Target, a DUF4440 domain-containing protein from Deinococcus: MKRLLLLSLLTALTGASAQTNKPSDAQLLAGAKTFFAEYLAAHAANDGKRVASLYHDSARIIVTRQSATTGNRTLELTGAQYKKLAVSVPLTETPDRYFNVSYQVKGAFVQISAQRQSLSRGYTAPNILFVQPDAAGRFWIMAEQGVQVVK

Starting design, a 64-residue minibinder: MSIARKKFVPNDLTNEQLAELTALYILVQYDADSVDIERSDDAFTFIFTDANGRDRRIRIPIEP

The target site comprised a helix spanning A80 to S88 and nearby strands and loops. It offered hydrophobic residues, including L75, L77, Y82, L85 and V89, and polar ones, including R65, S118, R121 and Q148. All structures and binding effects described here were computed, not measured at the bench. Each mutant was compared with the baseline, the best design so far, initially a starting design that could not be placed reliably on the target.

The first mutant, V28T+D50L+N52D, altered the binder's helix 2, strand 2 and a loop, where no contacts could be assigned. It ranked lower. Its placement was also uncertain, leaving no structural explanation.

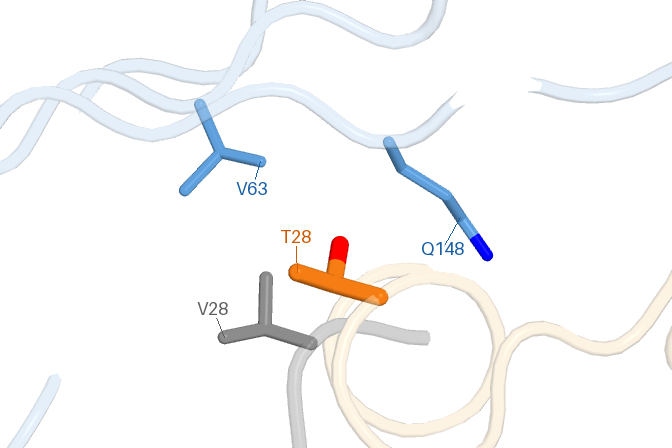
V28T near target V63 and Q148, with the old side chain gray, the new one orange and target residues blue. The close-ups each come from a single predicted structure, whose polar contacts are dashed; the description keeps to bonds found in a majority of the models.

L24M+Y25H+D31L changed two helix 2 residues and a loop aspartate, all without known partners. The combination was computed to be unfavorable. No dependable binding mode emerged to show why.

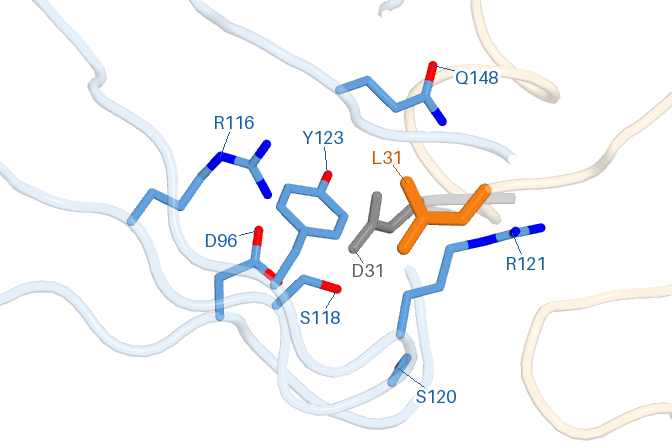
D31L with target S118, R121, Y123 and Q148.

In the same unplaced stretch, L27K+Q29S+A32I added a charge, shortened a polar side chain and enlarged a loop residue. It was predicted to impair binding. The interface remained undefined, and the starting design stayed the baseline.

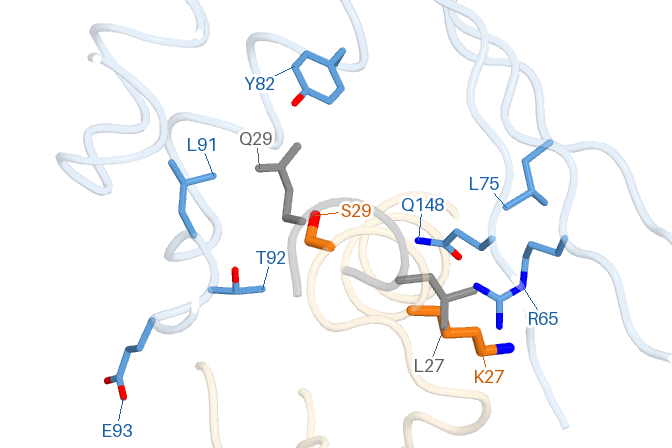
L27K+Q29S with target R65, L75, Y82 and L91.

T14S+Y25F+V28M changed a loop threonine and two helix 2 residues, again without assigned contacts. It ranked far higher and became the baseline. F25 nestled among target L77, Y82, L85, A86, V89 and L91. M28 lay against target V63, L75, E76 and L77, with a backbone hydrogen bond to Q148, while S14 had no consistent partner. Removing the tyrosine hydroxyl and adding a flexible methionine probably suited this hydrophobic surface, though neither was tested alone.

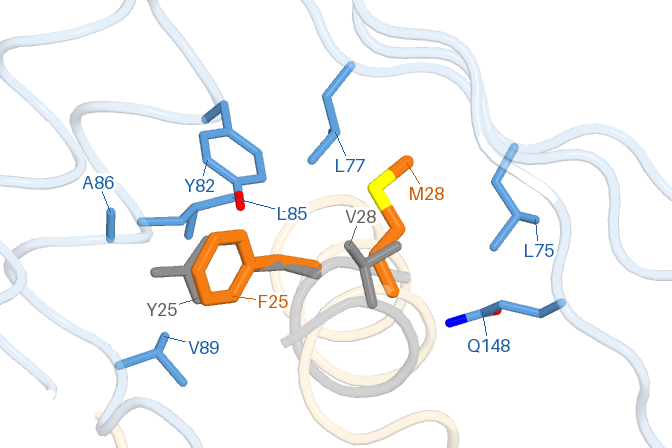
Y25F+V28M with target L75, L77, Y82, L85 and Q148.

F25Y+D33E+N52R restored the hydroxyl in that patch, lengthened D33, which bonded to target R65 and R121, and replaced N52, which hydrogen-bonded to target S120. A much weaker binder was expected. The defined placement disappeared, plausibly because burying a hydroxyl was costly, although the loop mutations may have contributed.

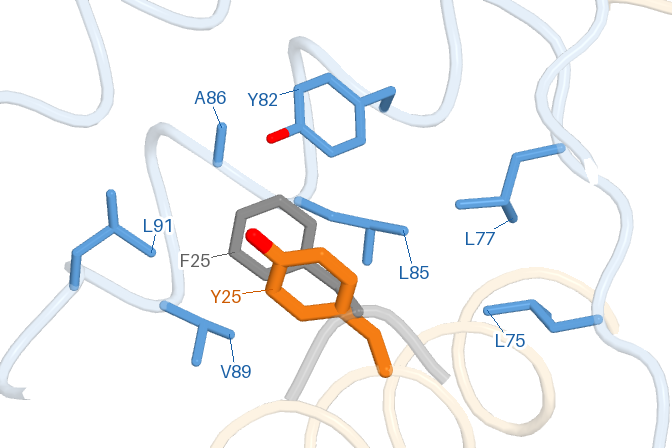
F25Y with target L77, Y82, L85 and V89.

Next came D31N+A32S+A51E. D31 had hydrogen-bonded to target S118 and Y123 and formed a salt bridge with R121; A32 had a backbone hydrogen bond to target R65, and A51 touched target R121. The mutant ranked far lower. It could not be positioned reliably, perhaps because several contacts around these arginines were disturbed together.

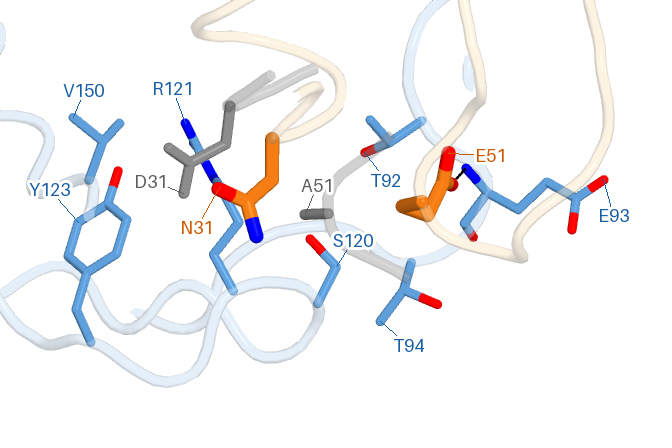
D31N+A51E with target E93, S120, R121 and Y123.

Q29Y+Y30M+D31G replaced consecutive residues: Q29 had touched target L91, Y30 had hydrogen-bonded to the target P90 backbone, and D31 had engaged target S118, R121 and Y123. This was computed to be strongly unfavorable. No clear interface remained, possibly reflecting lost hydrogen bonds and a floppier loop.

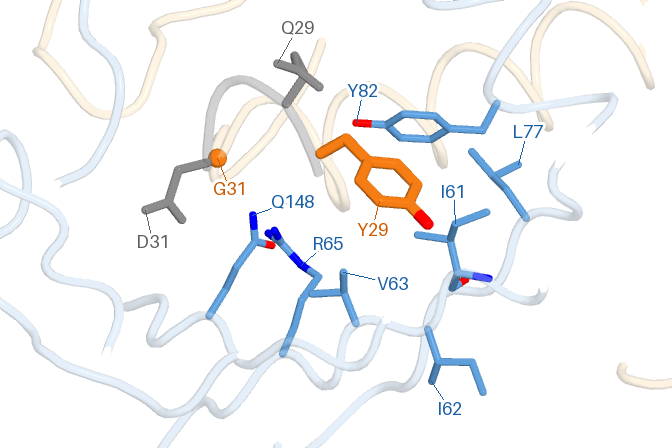
Q29Y+D31G, overlaid on the baseline pose, with target V63, R65, Y82 and Q148.

In L24F+I26A+A51S, the original residues had rested on target L77, grazed V89 and contacted R121, respectively. The mutations were predicted to impair binding severely. The binder's position became uncertain, so crowding by phenylalanine could not be distinguished from lost support at the other positions.

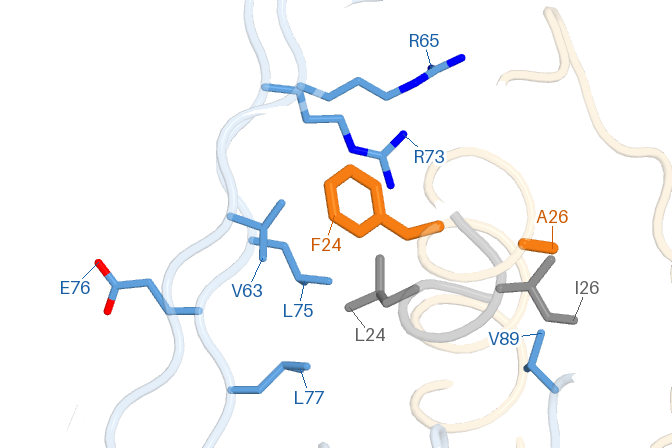
L24F+I26A with target R73, L75, L77 and V89.

K6L+P10F+T22I changed two residues without lasting target contacts, plus T22, which touched target L85. It was predicted to improve binding and became the baseline. The binder shifted, with L6 against target K84, F10 against L77, Q81 and L85, and I22 only brushing L85 and V89. Binder M1 and V9 also joined the interface, while helix 2 gave up some contacts. Extending the hydrophobic interface toward the binder's N terminus probably outweighed those losses.

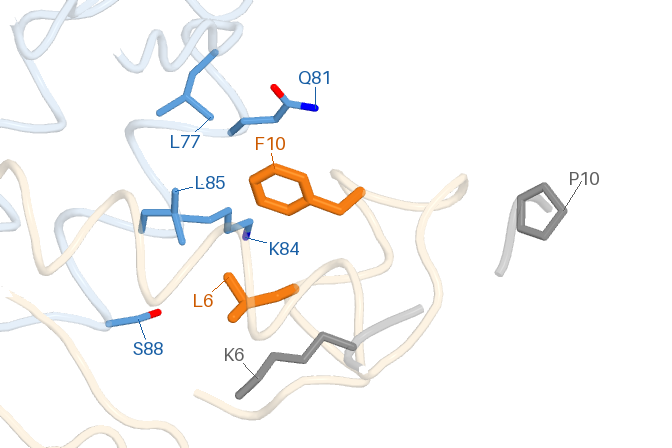
K6L+P10F, with the old binder overlaid on the new pose, beside target L77, Q81, K84 and L85.

F10W+F25W+R54K enlarged both rings that contacted target L77 and L85 and replaced an arginine that skimmed target E93. It ranked much lower. In a shifted pose, W25 still occupied the hydrophobic patch, but W10 scarcely reached target K84 and L85, and binder V9 lost its hydrogen bond to target Q81. The bulkier rings may have prevented both segments from seating together.

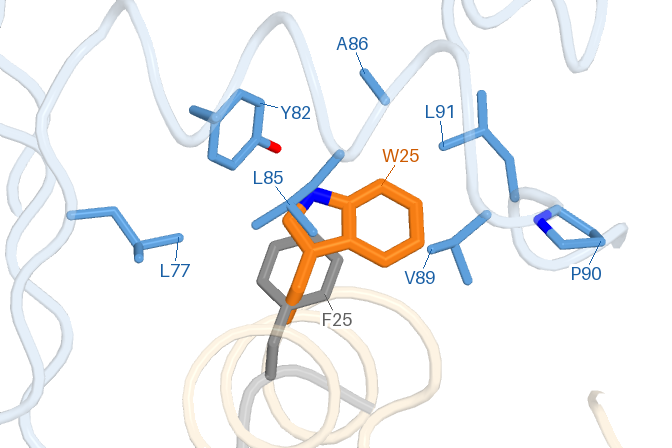
F25W with target L77, Y82, L85, V89 and L91.

Y30W+A51P+I58L altered residues that had met target P90 and T92, S120 and R121, and, lightly, V89 and P90, respectively. Predicted binding was essentially unchanged, and the baseline was kept. W30 preserved the hydrogen bond to the target P90 backbone, P51 touched target S120, and L58 leaned on target V89 and P90. Tryptophan, another aromatic hydrogen-bond donor, apparently could stand in for tyrosine.

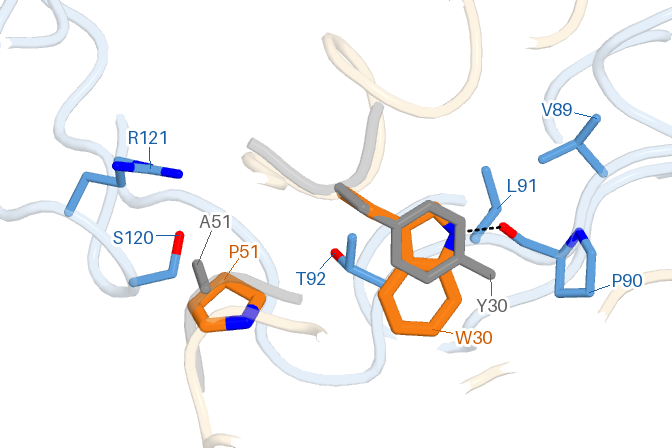
Y30W+A51P with target P90, T92, S120 and R121.

I22A+F25R+R56E replaced F25, then surrounded by target L75, L77, Y82, L85 and V89, and two residues with only marginal contacts. It was computed to be highly unfavorable. The binder had no reliable placement, likely in part because a charged arginine suited that hydrophobic patch poorly.

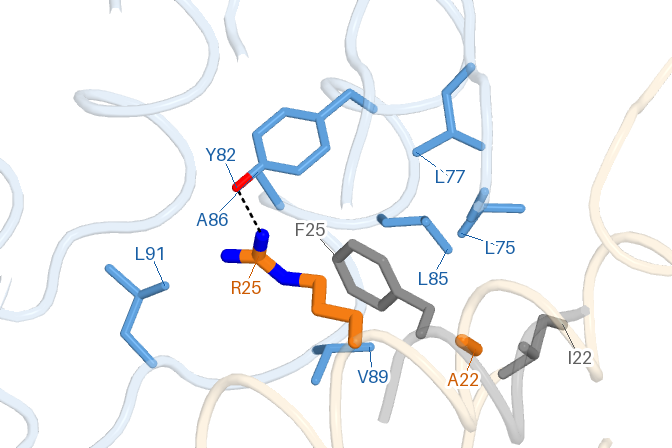
I22A+F25R with target L77, Y82, L85 and V89.

L6F+F25Y+Y30F enlarged the leucine on target K84, added a hydroxyl in the hydrophobic patch and removed the one bonded to target P90. This mutant was expected to be a far weaker binder. F6 moved to target S88, Y25 no longer reached target L75 or L77, and F30 lacked the hydrogen bond. Both hydroxyl changes plausibly hurt, though their effects were not separated.

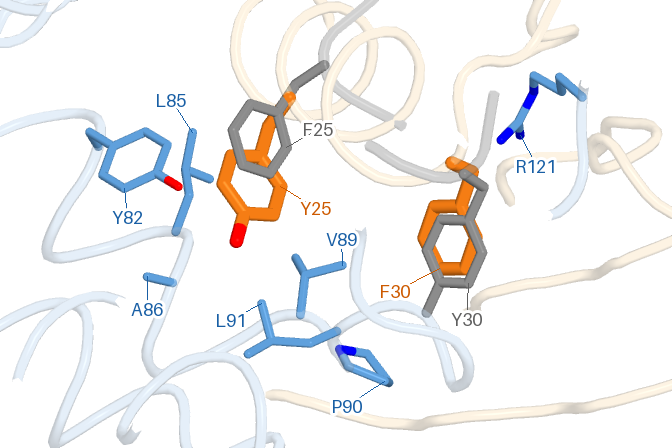
F25Y+Y30F with target Y82, L85, V89 and P90.

In L6M+Q29N+A32P, L6 had touched target K84, Q29 had hydrogen-bonded to the target backbone at V89 and P90, and A32 had its backbone bond to target R65. The ranking fell sharply. No trustworthy pose remained; asparagine may have been too short, or proline may have distorted the loop.

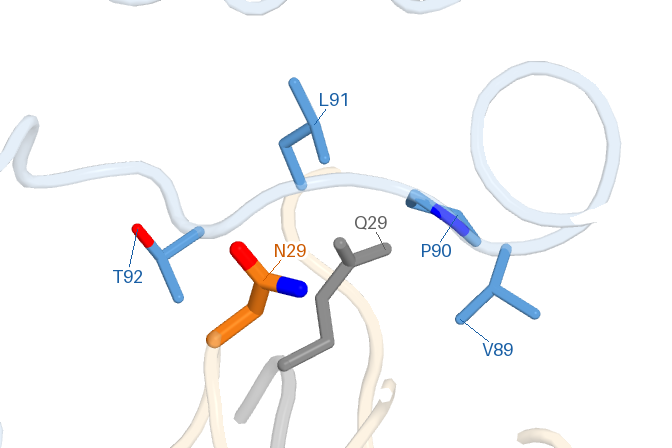
Q29N with target V89, P90, L91 and T92.

V9T+F25L+R54Y changed the valine against target Q81 and K84, the central phenylalanine and the arginine near target E93. It was predicted to impair binding greatly. The interface became undefined, consistent with leucine filling the patch less well than a flat ring, although the other mutations could have shared responsibility.

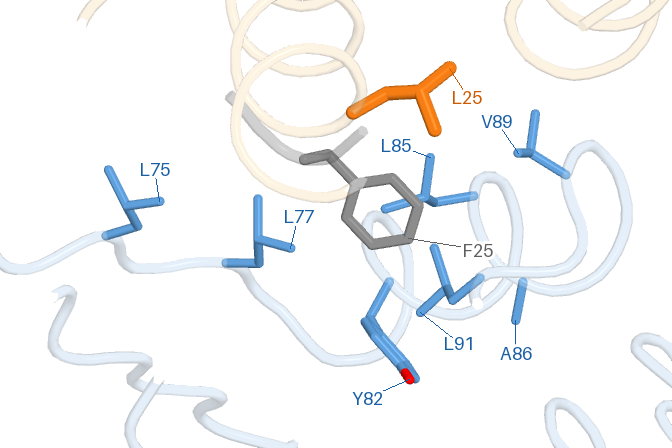
F25L with target L75, L77, Y82 and L85.

L27I+D31N+D33P replaced the leucine on target R65, the aspartate bonded to target S118 and Y123, and the aspartate paired with target R121. It ranked about level and was not carried forward. I27 still touched target R65, N31 hydrogen-bonded to it, and binder M28 also reached it, while P33 made no stable contact. These gains may have offset the lost bonds, and neither aspartate appeared indispensable.

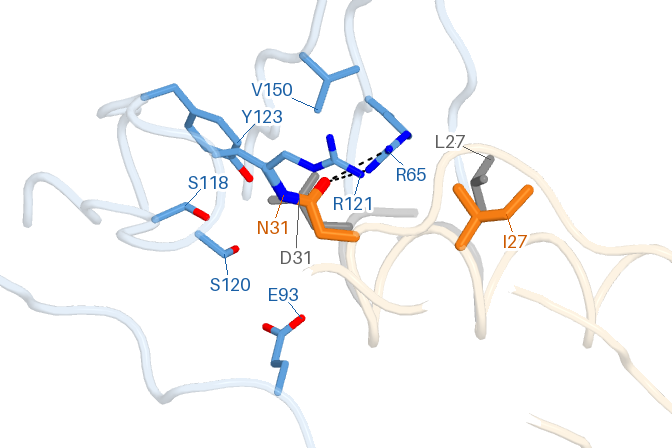
L27I+D31N with target R65, S118, R121 and Y123.

L6M+L21I+L24P replaced leucines that had contacted target K84, L75 and L77, and R73 and L75, respectively. It was computed to be very unfavorable. The pose shifted: M6 moved to target S88 and V89, I21 made only glancing contacts, P24 kept target L75, and binder V9 left target Q81. Proline may have distorted helix 2, but its effect was not isolated.

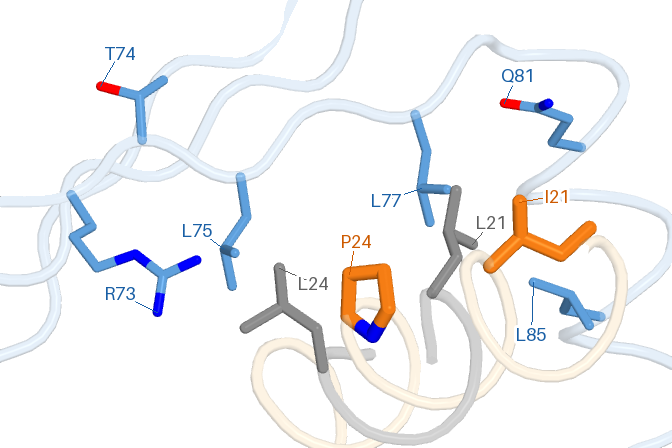
L21I+L24P with target R73, L75, L77 and Q81.

The best design combined T14S+Y25F+V28M with K6L+P10F+T22I, had a confidently predicted interface and ranked far higher than the start: MSIARLKFVFNDLSNEQLAELIALFILMQYDADSVDIERSDDAFTFIFTDANGRDRRIRIPIEP

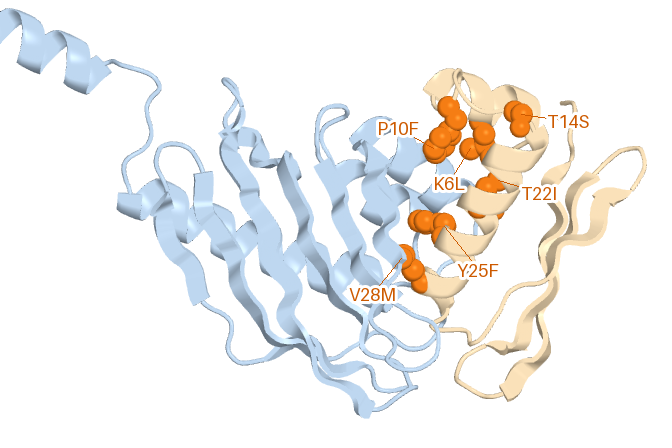
The final complex, with the target pale blue, the binder pale orange and side chains that differ from the start as orange spheres.

Overall, the predictions favored hydrophobic coverage of target L75, L77, Y82, L85 and V89. On the binder, that meant phenylalanine at 25, flanked by methionine at 28 and leucines at 21 and 24, with L6, V9 and F10 extending the interface toward target Q81 and K84. Around this core they favored hydrogen-bond donors for the target backbone at V89 and P90: glutamine at binder position 29, and tyrosine or tryptophan at 30. The binder loop at 31 to 33 met target R65 and R121, and did best with alanine at 32 and aspartate or, in one combination, asparagine at 31.

The predictions disfavored mutants with a hydroxyl-bearing, charged, larger or smaller residue at binder position 25, proline at 24, or replacements for L6, Q29 or A32. Because mutations always came in groups, these preferences for single positions remained inferences.